Biochemist: The target is an anti-sigma factor antagonist from Streptomyces: MHPEFHIRHHDERDWTVIEIRGEVDVHTVPRIREDLGKKIQAGRHRLIVDLTDTTFMDSTGLGLLVSVHKRIRARAGALRLVIVNPDIRQIFTITSLDQIFPIYGSTQAALA

The starting antibody Fv, with each chain numbered sequentially, is: VH: QITLKESGPTLVKPTQTLTLTCTFSGFSHSSRQALDSWIRQPPGKALEWLASIFGGALKNYNPSLKSRLTVTKDTSKNQVVLTMTNMDPVDTATYYCARLLQSGEYYWGQGTLVTVSS VL: DIQMTQSPSSLSTSVGDRVTITCRASQDINNRLAWYQQKPGKAPKLLIYDASNLQSGVASRFSGSGSGTDFTFTISSLQPEDVATYFCQQYYSLPLTFGQGTKLEIK

Structure prediction before any mutation:
Amino acid sequence: MHPEFHIRHHDERDWTVIEIRGEVDVHTVPRIREDLGKKIQAGRHRLIVDLTDTTFMDSTGLGLLVSVHKRIRARAGALRLVIVNPDIRQIFTITSLDQIFPIYGSTQAALA
Amino acid sequence: QITLKESGPTLVKPTQTLTLTCTFSGFSHSSRQALDSWIRQPPGKALEWLASIFGGALKNYNPSLKSRLTVTKDTSKNQVVLTMTNMDPVDTATYYCARLLQSGEYYWGQGTLVTVSS
Amino acid sequence: DIQMTQSPSSLSTSVGDRVTITCRASQDINNRLAWYQQKPGKAPKLLIYDASNLQSGVASRFSGSGSGTDFTFTISSLQPEDVATYFCQQYYSLPLTFGQGTKLEIK
């Protein structure tokens, strides 16, 4: 059971903020891919993926974010991440993906 | 009790393909959150990073060698495999595997010397 | 590629002396620098990560400092068991790159 997994979104100015709660893995990535894909297809090319309430991430989740980044850059957009949990942040550090994705400590910081 | 062991041939002829296997023992954490790397050291020279694989699929290669390298991870066997094509005497080196855990713990194998010679 | 240049290439000093080794990156790497110790025939051992953080189980006489492009590794009081080659490594961007090493000997 994934009692805590859900995705919420709202717009802030020209950014679309996508909040992901729970685990980001092989079981949840298809729904996340679908939601992000719909936003991109609808012309939302400035995305903030808020991982504040994300409790787990593995290579499947990272692969999704890399794929989304490529799609966004092809449309001259921007992808920013919000990560507060140090365990999640460390996954980006050890893979050096923190050099590809701008990472912020809060949504307010990511909007500035 | 936590160990990494490199295995494969120690002598390879020029133009042959090298396959090295790293076998992990004693790890209780999921390999899906581990960064596994291959690094080599020619005798008397600096370490050179070759490839990394995070979890089972996210791969990166040294661009200078990318056309010759393939890294894969078999989670059921607790193994990471490096393949390097078209070996040349300049590729003679000690080859290490290493695992970086999310905790920051970093483990290296003992290394295996691979000599490329006629 | 980010080049890592160590200085000096070798160093001979006495037990109890302070040892200083420097590492310079060809571009800004923030604090994403590690220091390793390697003894002959052995795998490298991580001593310092993120420029200044001591790895668990590493003696307190080892320290690191710096950010950006200039980094320093220090042994406060050299011990006989510290004879080794020391390397810096950047992990700011791929490819991961290492310094050429500093061979440390005791007089």

Structural biologist: All the structures and binding effects we discuss are computed predictions, not laboratory measurements.

Biochemist: Heavy L100, in CDR-H3, rests against target I94. Is heavy L100E harmful or helpful?

Structural biologist: Very harmful, the prediction suggests. No reliable pose emerges, so I can only infer that an uncompensated negative charge sits badly beside hydrophobic I94.

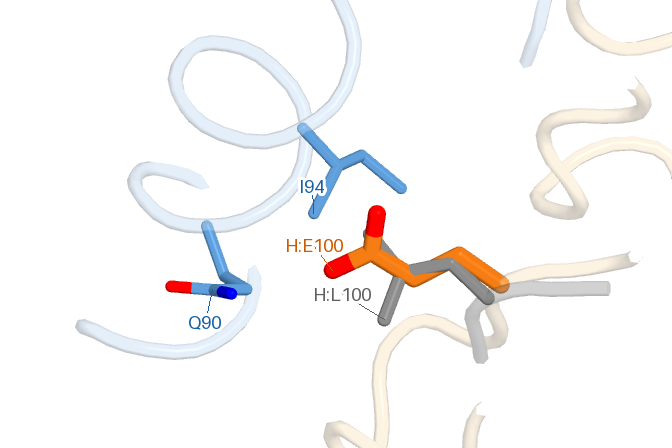
Heavy L100E near target Q90 and I94, with the old side chain gray, the new one orange and target residues blue. Only one of the repeated predictions is pictured each time, with dashes for its possible hydrogen bonds; only those that persist from model to model count as bonds in the text.

Biochemist: Heavy Q102, also in CDR-H3, touches target D87, Q90 and I91 and hydrogen-bonds to the D87 backbone. Might Q102R be expected to bind more poorly?

Structural biologist: Yes, poorer binding is expected. Its placement is uncertain, but a long, charged arginine may suit this partly hydrophobic patch badly, despite the nearby aspartate.

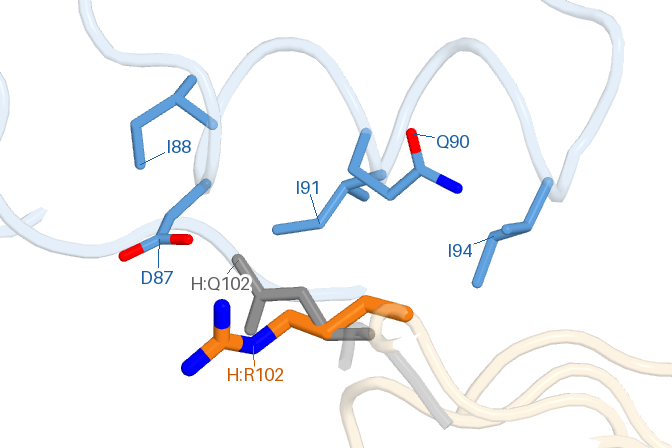
Heavy Q102R with target D87, Q90 and I91.

Biochemist: Heavy L58, in CDR-H2, contacts target L62. If we swap in L58V, does the binder hold on any differently?

Structural biologist: Not really; the predicted hold is similar. Valine still reaches L62, so a smaller hydrophobic residue seems sufficient. Contacts gained elsewhere bring no clear benefit, and the starting design stays.

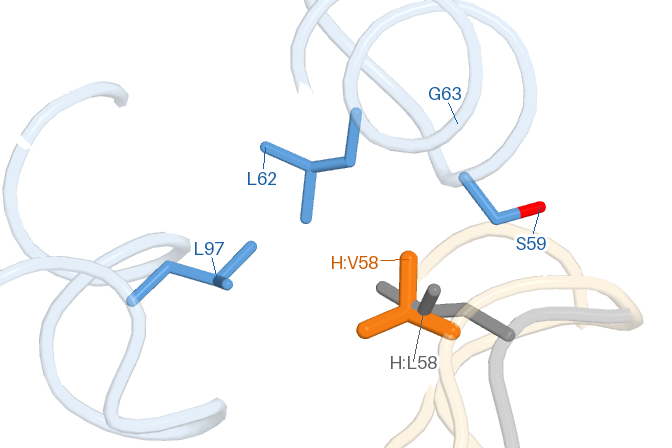
Heavy L58V with target S59, L62 and L97.

Biochemist: Heavy N60, in CDR-H2, has no consistent contact with the target. Does N60M sacrifice binding strength?

Structural biologist: No, predicted strength improves, making this the best design so far. Methionine only grazes target T95, while heavy A57 now meets target S59 and forms a backbone hydrogen bond with it. The benefit may be indirect, through how the loop settles.

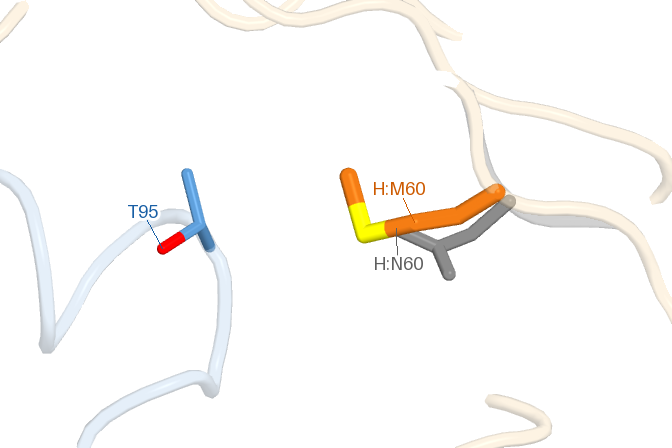
Heavy N60M beside target T95.

Biochemist: With N60M carried forward, heavy L100 still lies against target I94. Should I prioritize heavy L100E on this background when choosing which binders to make?

Structural biologist: No, deprioritize it; predicted binding falls steeply. Glutamate does reach I94, but probably gives up water around its charge without getting enough in return.

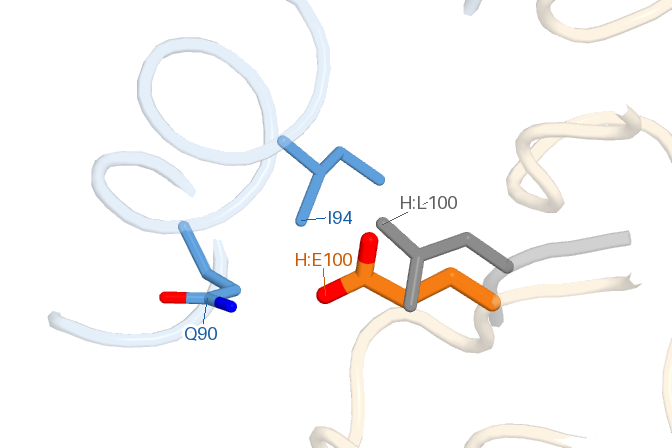
Heavy L100E with target Q90 and I94.

Biochemist: Back to heavy L58 and its contact with target L62. Does L58D weaken or strengthen the association?

Structural biologist: It weakens the modelled association greatly, leaving no dependable pose. Since valine is tolerated, the likely trouble is putting a charge against leucine, more than shortening the side chain.

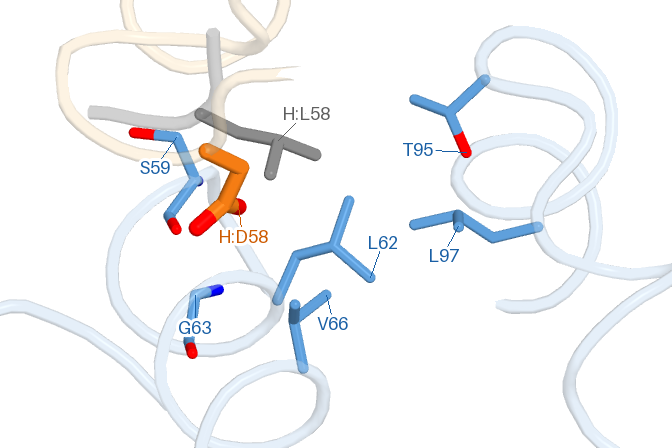
Heavy L58D with target L62, V66, T95 and L97.

Biochemist: Light L94, in CDR-L3, just brushes target S96. Is light L94F harmful or helpful?

Structural biologist: Neither, according to the prediction. The ring lies against target T95 and S96, and light R32 and Y92 also gain contacts. More contact evidently need not mean better binding, and the swap is not kept.

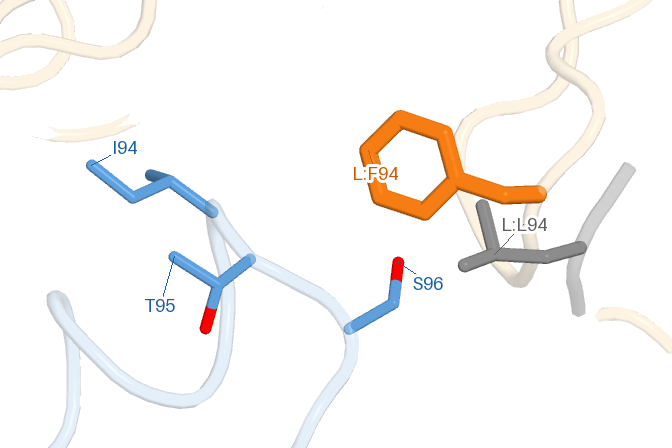
Light L94F with target I94, T95 and S96.

Biochemist: Might heavy L100H, replacing the leucine against target I94, be expected to bind more poorly?

Structural biologist: No; predicted binding is similar to the best design so far. Histidine keeps the I94 contact and can remain uncharged, which suggests that glutamate's difficulty is its charge. Leucine stays.

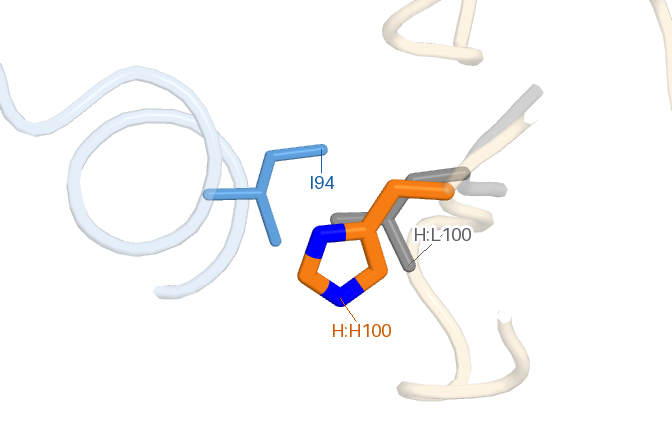
Heavy L100H beside target I94.

Biochemist: Heavy Q102 still touches target D87, Q90 and I91, with its hydrogen bond to the D87 backbone. If we swap in Q102I, does the hold change?

Structural biologist: Yes, this candidate is predicted to hold on better. Isoleucine touches the same residues without the hydrogen bond, and heavy A57 loses its packing against target S59. A compact hydrophobic side chain probably fits this helical surface better than glutamine or arginine. Q102I joins N60M in the best design so far.

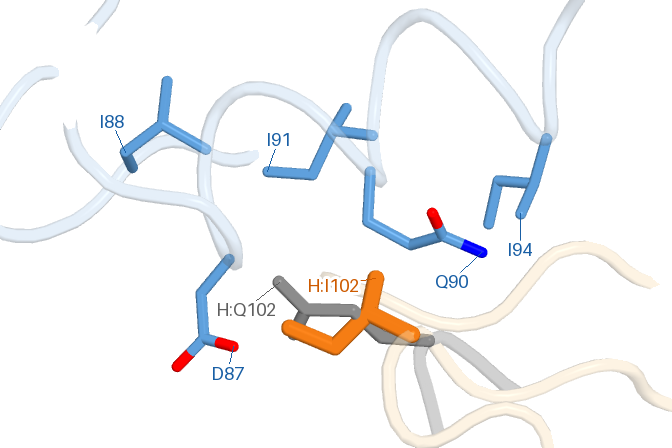
Heavy Q102I with target D87, Q90 and I91.

Biochemist: Heavy L35, in CDR-H1, also leans on target I94. Does L35F sacrifice binding strength?

Structural biologist: Yes, computed strength is sacrificed. Phenylalanine keeps I94 and reaches target T95 too, so the contacts alone don't explain the loss. The ring may crowd a space that suits leucine.

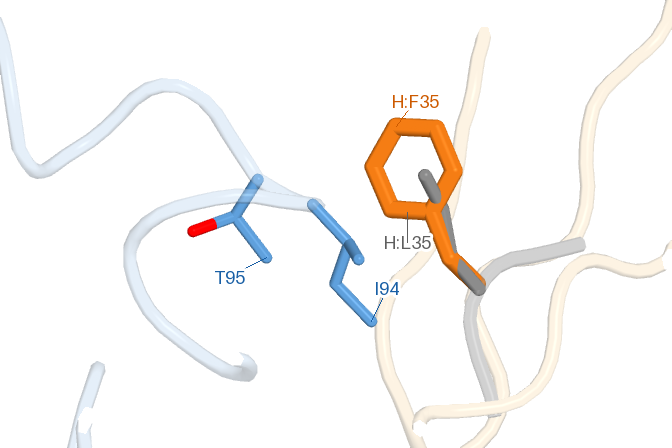
Heavy L35F with target I94 and T95.

Biochemist: Heavy R32, in CDR-H1, lies against target F56 and forms a salt bridge with target D58. Should I prioritize heavy R32Y?

Structural biologist: No particular reason to; predicted binding is about unchanged. Tyrosine finds no lasting contact, and heavy F54 loses touch with target D58. The salt bridge seems to contribute little, perhaps because water competes for both charges. Arginine stays.

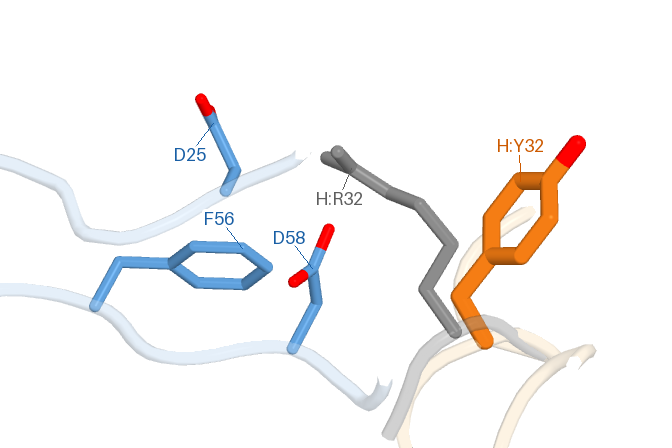
Heavy R32Y with target D25, F56 and D58.

Biochemist: Heavy F54, in CDR-H2, nestles among target D58, S59, L62, I91, I94 and T95. Does F54Q weaken or strengthen the association?

Structural biologist: It weakens it sharply in the prediction. Glutamine retains only S59, with a backbone hydrogen bond, and new contacts from heavy A57 and L58 don't compensate. The ring probably fills a hydrophobic hollow that a flexible, polar amide cannot.

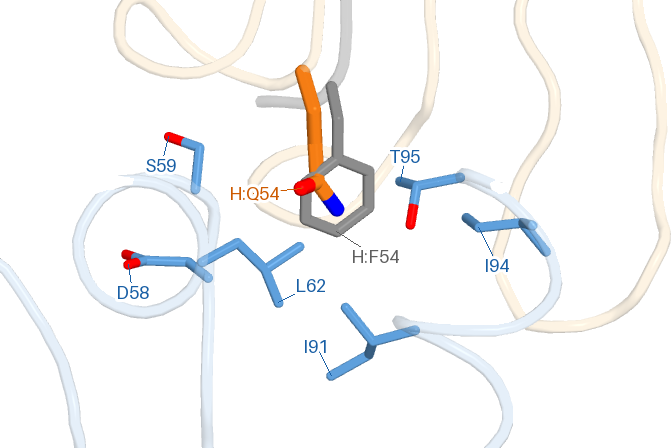
Heavy F54Q with target S59, L62, I91, I94 and T95.

Biochemist: Light Y92, in CDR-L3, sits against target Q99 and hydrogen-bonds to it. Is Y92D harmful or helpful?

Structural biologist: Markedly harmful, by prediction. Aspartate has a backbone hydrogen bond with Q99 but loses the packing, and heavy R32 loses target F56 and D58. The ring's broad surface probably matters, and removing it may shift the whole binder.

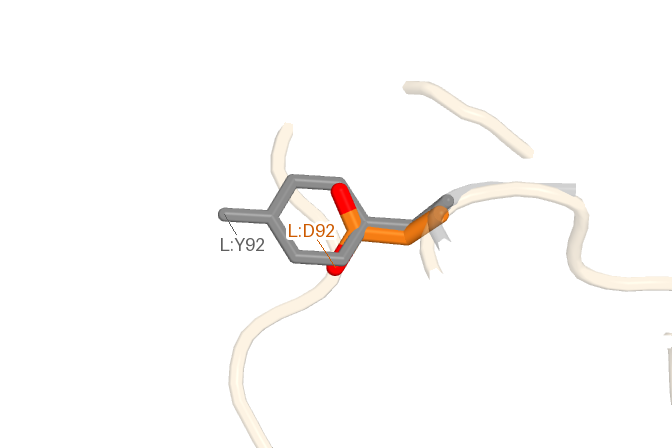
Light Y92D, with the old binder overlaid on the new pose and no target residue near enough to draw.

Biochemist: Light L96, also in CDR-L3, makes only glancing contact with target S96. Might L96R be expected to bind more poorly?

Structural biologist: No; it is expected to bind better. Arginine hydrogen-bonds to target S96 and the backbone of target I94. Its reach and hydrogen-bond donors likely satisfy oxygens that leucine cannot. This swap is carried forward with heavy N60M+Q102I.

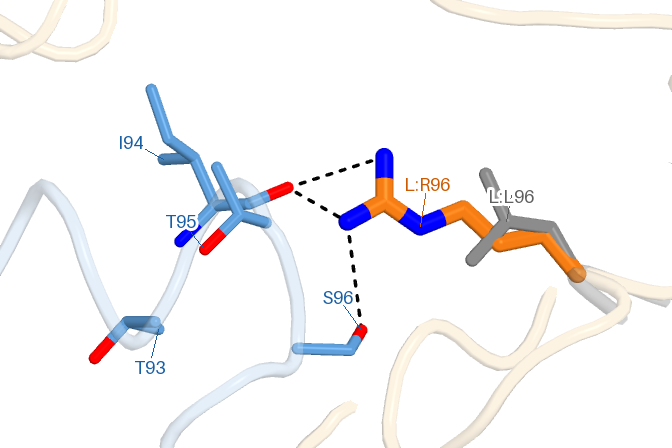
Light L96R with target T93, I94, T95 and S96.

Biochemist: In that design, heavy L100 still contacts target I94. If we swap in heavy L100E now, does the binder hold on any differently?

Structural biologist: Not really; this time the modelled hold is about the same. Glutamate touches I94, while light R96 loses its hydrogen bond to target S96. That arginine may offset the negative charge, but heavy Q102I has also arrived since the previous L100E candidate, so the cause isn't isolated. Leucine is retained.

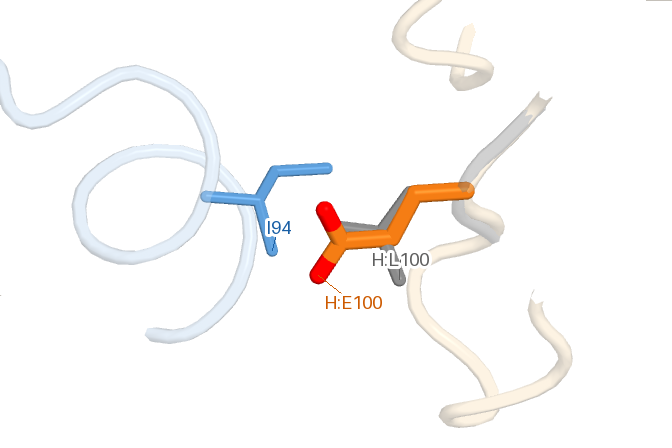
Heavy L100E beside target I94.

Biochemist: Heavy G56, in CDR-H2, makes a backbone hydrogen bond to target S59. Does G56E sacrifice binding strength?

Structural biologist: No, predicted strength improves, and the swap is kept. The backbone bond persists, heavy A57 settles against target S59 again, and heavy L58 reaches target T95. Meanwhile heavy R32 loses target F56 and D58, and heavy F54 loses target D58. Glutamate adds no contact of its own, so a repositioned loop is only a plausible explanation.

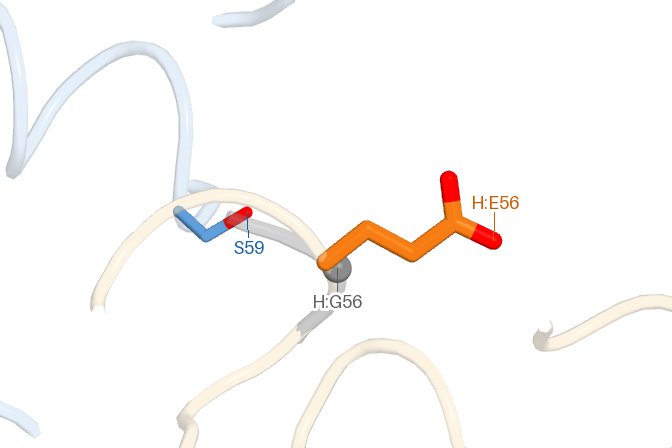
Heavy G56E beside target S59.

Biochemist: Which candidate is best overall?

Structural biologist: The one combining heavy G56E+N60M+Q102I with light L96R. It is predicted to bind far better than the start, with a confidently modelled interface. Its sequence is: VH: QITLKESGPTLVKPTQTLTLTCTFSGFSHSSRQALDSWIRQPPGKALEWLASIFGEALKMYNPSLKSRLTVTKDTSKNQVVLTMTNMDPVDTATYYCARLLISGEYYWGQGTLVTVSS VL: DIQMTQSPSSLSTSVGDRVTITCRASQDINNRLAWYQQKPGKAPKLLIYDASNLQSGVASRFSGSGSGTDFTFTISSLQPEDVATYFCQQYYSLPRTFGQGTKLEIK

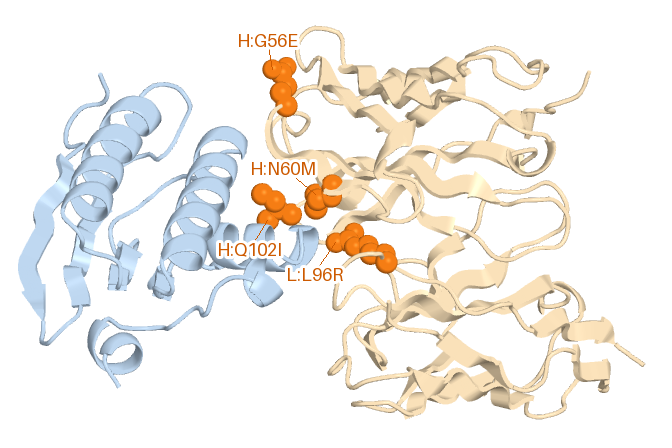
The final complex, with the target pale blue, the binder pale orange, and heavy G56E+N60M+Q102I and light L96R as orange spheres.

Biochemist: What does this target want from a binder?

Structural biologist: The predictions favor hydrophobic cover over target L62, I91, I94 and T95. That means an aromatic ring at heavy 54, leucine at heavy 35, leucine or valine at heavy 58, leucine or histidine at heavy 100, and isoleucine at heavy 102.

Around that core, they favor tyrosine at light 92 against target Q99, and arginine at light 96 bonding to the target I94 backbone. Glutamate at heavy 56 and methionine at heavy 60 seem to help indirectly, in the loop that meets target S59. Heavy Q33 contacts target F56 and the M57 backbone, though no swap tests it, while the heavy R32 salt bridge looks dispensable.

They disfavor replacing the rings at heavy 54 or light 92 with smaller polar groups, extra bulk at heavy 35, aspartate at heavy 58 and arginine at heavy 102. Glutamate at heavy 100 is tolerated only in the candidate carrying both heavy Q102I and light L96R, so a charge near this hydrophobic patch has to be judged together with its neighbours.